Designing a minibinder for Campylobacter PcaC

The site on PcaC poses a problem of fit. Its helices present leucine, isoleucine and valine side chains alongside tyrosines and a few charged groups. A binder has to shield the oily surface from water while leaving the polar groups with partners or access to solvent.

The target sequence is: MKDTTTQENRKIKGREIQNTIFGEANITKMIESTPEDKAFINDFLSANCFGDYYTRMGLDLKTRELLTLVYLISLGGLDNQVKAHIQGNLNMGQSRKDLLNIIAALIPYIGYPKALNALNLLDDIKK

The starting binder, a 79-residue minibinder, is: SALKDALRRQKDELKALRKALDDDDDDDDDDNKRMAKIIALAIAVVLAVQKRQGAFDNDPEVAELAEEVLEEVMKVANQ

Predicted structure:
Amino acid sequence: MKDTTTQENRKIKGREIQNTIFGEANITKMIESTPEDKAFINDFLSANCFGDYYTRMGLDLKTRELLTLVYLISLGGLDNQVKAHIQGNLNMGQSRKDLLNIIAALIPYIGYPKALNALNLLDDIKK
Amino acid sequence: SALKDALRRQKDELKALRKALDDDDDDDDDDNKRMAKIIALAIAVVLAVQKRQGAFDNDPEVAELAEEVLEEVMKVANQ
Repeated sequence: MKDTTTQENRKIKGREIQNTIFGEANITKMIESTPEDKAFINDFLSANCFGDYYTRMGLDLKTRELLTLVYLISLGGLDNQVKAHIQGNLNMGQSRKDLLNIIAALIPYIGYPKALNALNLLDDIKK
Repeated sequence: SALKDALRRQKDELKALRKALDDDDDDDDDDNKRMAKIIALAIAVVLAVQKRQGAFDNDPEVAELAEEVLEEVMKVANQ
């Protein structure tokens, strides 16, 4: 496969990955609901995050999506992004029990407030 | 400090986890091995965030402990 590294090709690949993780209908809605003056940021996200970062290093998409969730939880204050990536993890087949156990294992590192907030966000997403 | 104590506990817990993975001869424990590797990778992400945020910059003992924890994480992840 030659010349797959162009910005447009990375965007196309990234969009396919976003559709796999989050659902095509959800990604289409996100793109269509973005104000025109911010639309280029969706292209950066698709190309750079999902096209480049999610396809490197040999990690499968389920593991990559989990590590993204962990990163966002550890930063703190990103509730909307944490919710979106909890849903992405559930879509990739991560069980709620596994997510609970993973978040609990992070408590010694990130502290109770961040972990409890993440668990509340998990509960906010339908059983 | 509280961070030093947390890092020491993390190192000890990772060593125990690695030993449990080494002693596992039962195929029914494949989910436990997968979860242990996933948790080790998650810990590596948290340590990278903490390093980028400067948590280790002002105390060489904390920086050494963080390196030791990361080494134990990598041993678990490479199991």

All structures and binding effects here are computed predictions, with no experimental measurement behind them. The binder initially meets the target mainly through its second helix. Each variant is made from, and compared with, the best design so far, called the template. Mutations are always in the binder.

Q: Binder V45 rests on target L67, V70 and Y71, while V49 touches Y71 and R52 hydrogen-bonds to it. What does V45→R + V49→T + R52→E do?

A: It is predicted to impair binding, and the binder can no longer be placed reliably. Putting a charge against oily side chains is a plausible cause, but all three mutations disturb contacts with target Y71, so the blame cannot be assigned.

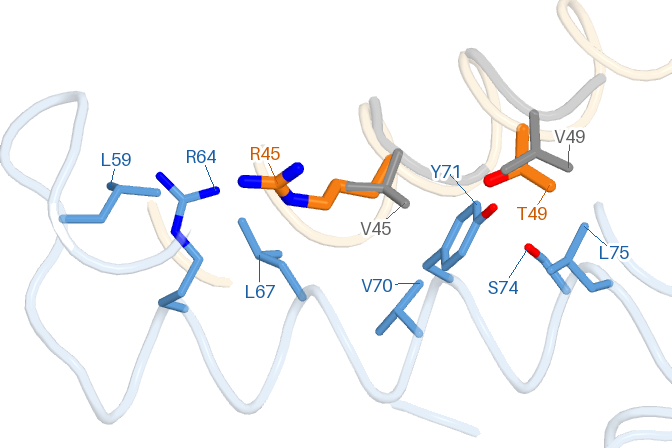
V45→R and V49→T, laid onto the earlier pose near target L67, V70 and Y71, with old side chains gray, new ones orange and target residues blue. Each close-up shows one of several predicted models, with close polar atoms joined by dashes; the text counts only contacts that most of the models share.

Q: Binder Q10 lies against target Y109, I39 against A105, and A42 against V70. How does Q10→M + I39→L + A42→V fare?

A: This variant is predicted to bind more weakly, with no dependable binding geometry. All the new side chains are nonpolar, which suggests that oiliness is not enough without a suitable shape.

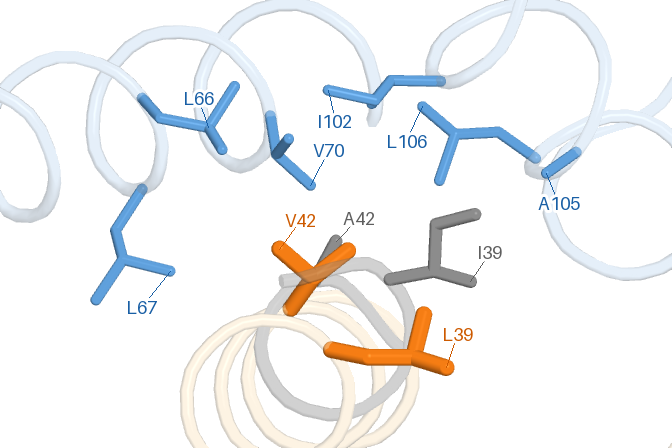
A42→V and I39→L, with target V70, I102 and A105.

Q: Binder Q50 hydrogen-bonds to the backbone of target Y109. What follows from Q50→N, which shortens the side chain by one carbon?

A: It is predicted to improve binding and joins the template. The hydrogen bond survives. Binder L3 and A6, in the first helix, now meet target Y109 as Q10 leaves it, and binder V46 reaches target S74. The shorter amide may let the binder settle more snugly around the tyrosine.

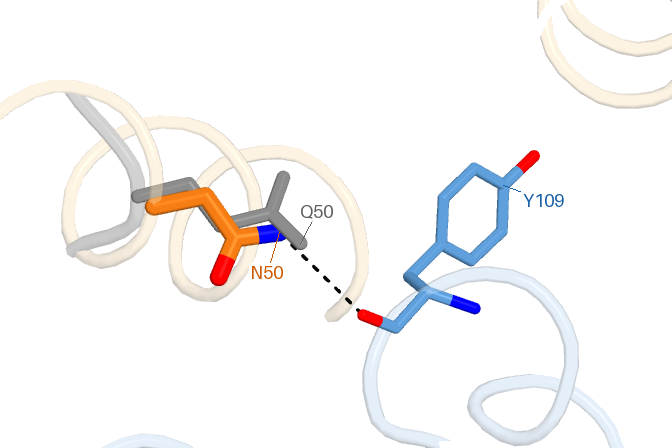
Q50→N, with target Y109.

Q: What happens with V45→A alone, at the valine that sits on target L67, V70 and Y71?

A: The change is predicted to be severely damaging, leaving the binder's placement uncertain. Alanine is probably too small to fill the space among these side chains.

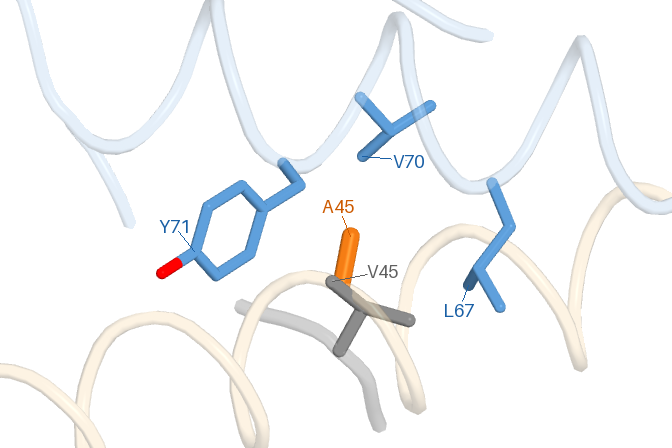
V45→A, with target L67, V70 and Y71.

Q: And V45→W, which offers the same target patch a large aromatic ring?

A: It is predicted to destabilize the complex greatly, and no trustworthy arrangement emerges. Tryptophan is likely too bulky. Taken with alanine, this points to a narrow size preference.

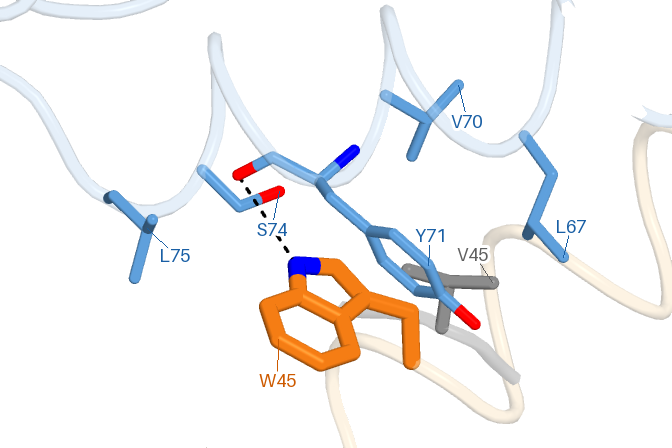
V45→W, with target L67, V70, Y71, S74 and L75.

Q: Binder A42 faces target V70. What is the effect of A42→V by itself?

A: The variant is predicted to bind far more weakly, without a well-defined position on the target. The helices probably approach too closely here for two extra methyl groups. This mutation may also have contributed to the earlier setback that included it.

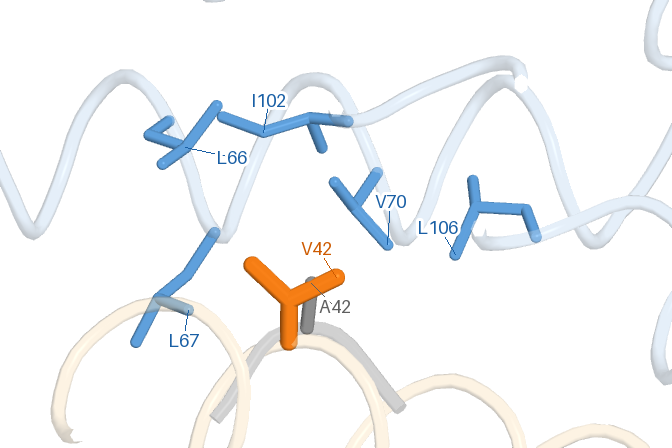
A42→V, with target L66, V70 and L106.

Q: Binder L7 touches target Y109, and V45 still covers target L67, V70 and Y71. What comes of exchanging their residue types, L7→V + V45→L?

A: The pair is predicted to impair binding sharply, and the docking becomes unreliable. Leucine may overfill position 45, consistent with a narrow size preference, but shortening binder L7 could matter as well.

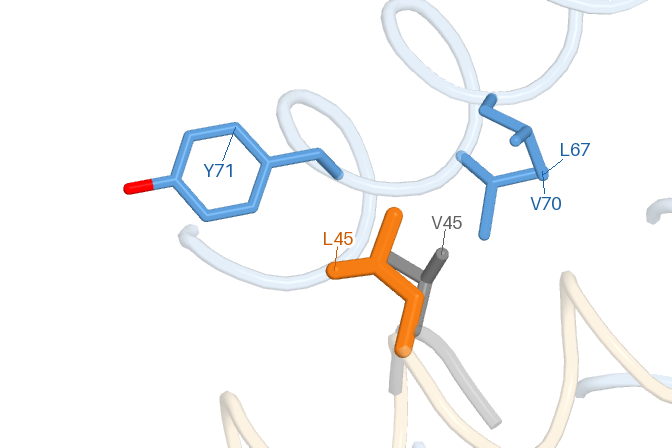
V45→L, with target L67, V70 and Y71.

Q: Binder L3 and I43 both lean on target Y109, while A55, in a loop, has no lasting target contact. How does L3→M + I43→V + A55→V compare?

A: It is predicted to bind more tightly, and all three mutations are carried forward. M3 and V43 still touch target Y109, V55 stays off the interface, and binder V46 loses target S74. A flexible methionine and a smaller valine may accommodate the ring better, though neither is tested alone.

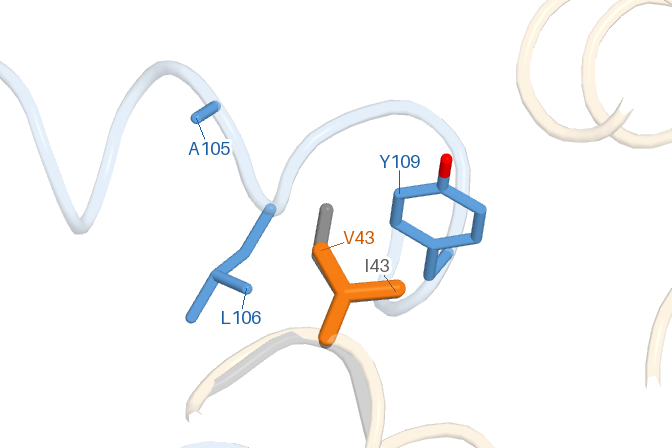
I43→V, with target A105, L106 and Y109.

Q: Binder A6 nestles against target P108 and Y109, with a backbone hydrogen bond to the latter, and binder L7 and L47 also touch Y109. What does A6→L + L7→F + L47→F bring?

A: It is predicted to be highly damaging, and the model finds no convincing way to seat the binder. Enlarging three neighbors of one tyrosine probably crowds it out.

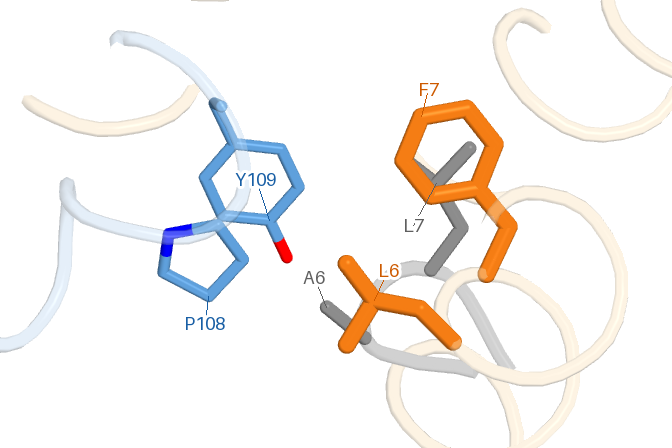
A6→L and L7→F, laid onto the earlier pose, with target P108 and Y109.

Q: Binder I38 contacts target L66 and I102, whereas A48 has no steady partner on the target. What about I38→L + A48→E?

A: The pair is predicted to stabilize the complex and enters the template. L38 keeps the same partners, binder I39 gains target I102, and E48 makes no regular target contact. Leucine's different branching may ease the packing and suits a helix well, but glutamate could also contribute.

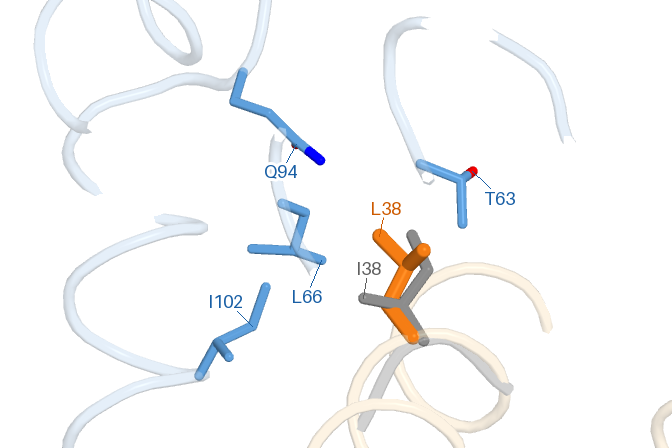
I38→L, with target T63, L66, Q94 and I102.

Q: Binder A2 only grazes target P108, and L7 rests on target Y109. What is the result of A2→V + L7→F?

A: The variant is predicted to bind much more weakly. Neither new residue holds a target contact. Binder M3 also leaves target Y109, A6 loses its backbone hydrogen bond, and L41 parts from target L67. The first helix seems displaced, perhaps by the phenylalanine, although its effect is not isolated.

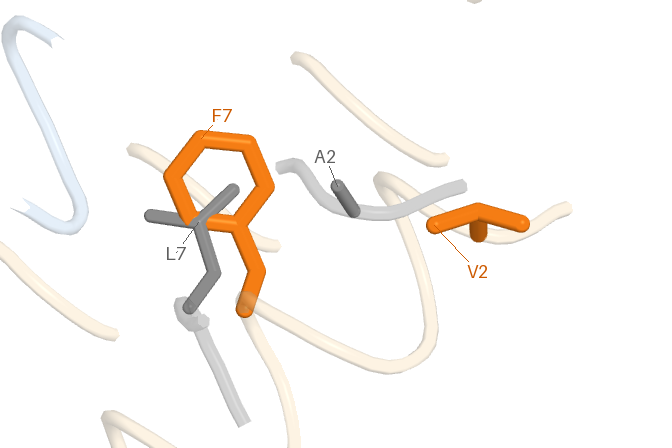
L7→F and A2→V, with the old binder laid onto the new pose and no target residue close enough to draw.

Q: Neither binder A40, in the second helix, nor binder L70, in the third, consistently touches the target. What does A40→G + L70→I do?

A: It is predicted to be advantageous, and both mutations are kept. The new residues also stay clear of the target, so the contacts do not explain the gain. A subtle change in the binder's own packing is possible.

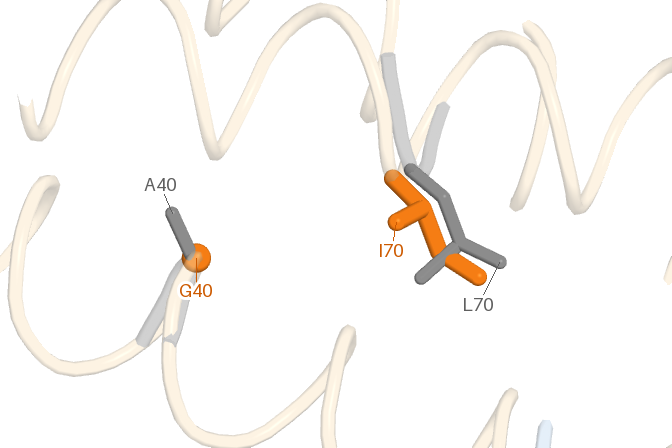
A40→G and L70→I, with no target residue close enough to draw.

Q: Binder L7 and L47 both lie against target Y109. How does L7→V + L47→M turn out?

A: It is predicted to destabilize the complex substantially. Both replacements still touch the tyrosine, so the contacts give no clear explanation. The quality of the fit may suffer even when the partner stays the same.

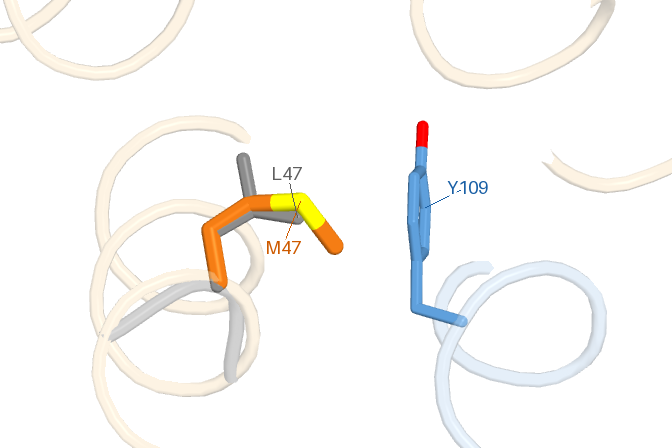
L47→M, with target Y109.

Q: Binder V62 and M74, in the third helix, have no persistent target contacts. What follows from V62→E + M74→A?

A: The pair is predicted to be tolerated, with about the same binding, and the template stays as it is. Both positions remain away from the interface, which probably explains the indifference.

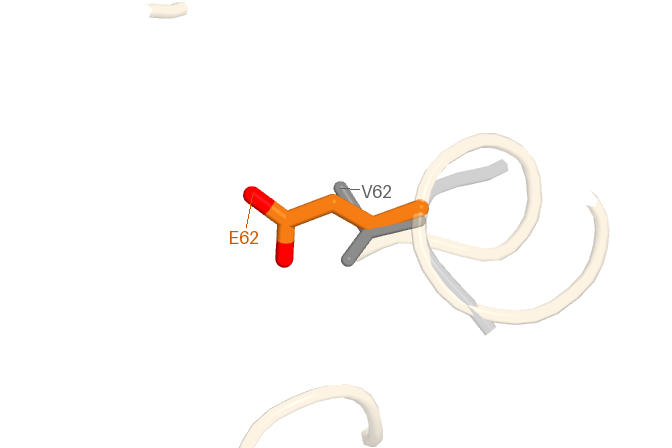
V62→E, with no target residue close enough to draw.

Q: Binder R34 forms a salt bridge with target D98, N50 hydrogen-bonds to the backbone of target Y109, and Q53 brushes target L75. What is the effect of R34→K + N50→Y + Q53→Y?

A: It is predicted to impair binding severely. K34 loses the salt bridge. Y50 keeps the hydrogen bond and adds packing on target Y109, and Y53 settles on target L75, but binder L47 loses Y109. The new aromatic contacts apparently fail to offset what is lost, though no single mutation can be blamed.

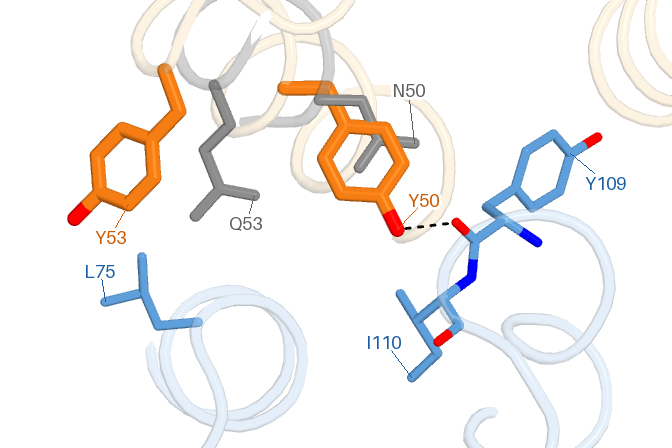
N50→Y and Q53→Y, with target L75, Y109 and I110.

Q: Binder D24 sits in a loop and, like M74, has no steady hold on the target. What does D24→G + M74→A change?

A: Binding is predicted to be essentially unchanged, and neither mutation is adopted. The new residues remain off the interface, where they probably have little influence.

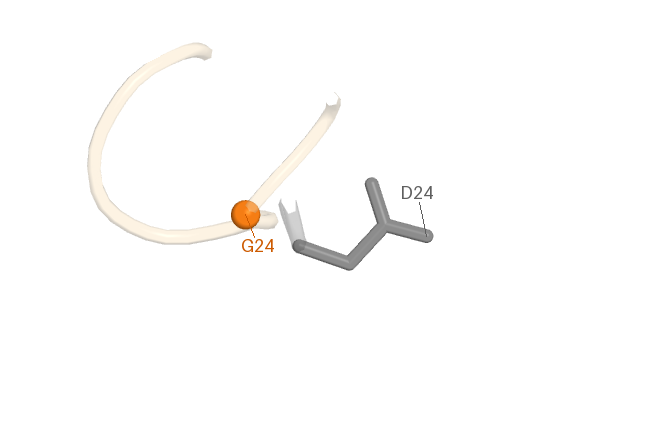
D24→G, with no target residue close enough to draw.

The best design overall carries L3→M + I38→L + A40→G + I43→V + A48→E + Q50→N + A55→V + L70→I. It is predicted to bind far more tightly than the starting binder, with a confidently modelled interface.

Its sequence is: SAMKDALRRQKDELKALRKALDDDDDDDDDDNKRMAKLIGLAVAVVLEVNKRQGVFDNDPEVAELAEEVIEEVMKVANQ

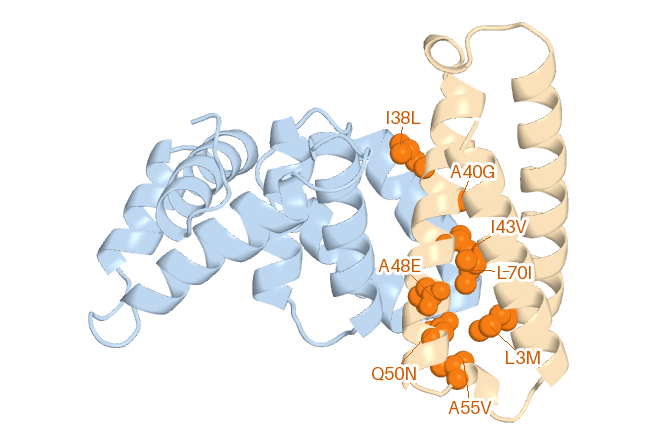
The whole final complex, with the target pale blue, the binder pale orange and side chains that differ from the start as orange spheres.

For this target, the predictions favor a helix of small and medium nonpolar side chains. They favor alanine at binder position 42, opposite target V70, and valine at 45, against target L67, V70 and Y71. Around these, binder M35, L38 and I39 cover target I102, L41 meets target L67, V46 meets target L106, Y109 and I110, and V49 meets target Y71 and S74.

Target Y109 is the other focus. The favored arrangement surrounds it with binder M3, A6, L7, V43 and L47, while the short amide of N50 hydrogen-bonds to its backbone. The best design also retains the salt bridge from binder R34 to target D98, though its value is never tested alone.

The predictions argue most directly against enlarging binder position 42 or making 45 much smaller or larger. On evidence from combined mutations, they also discourage a charge at 45, replacing L7, and adding bulky side chains around target Y109.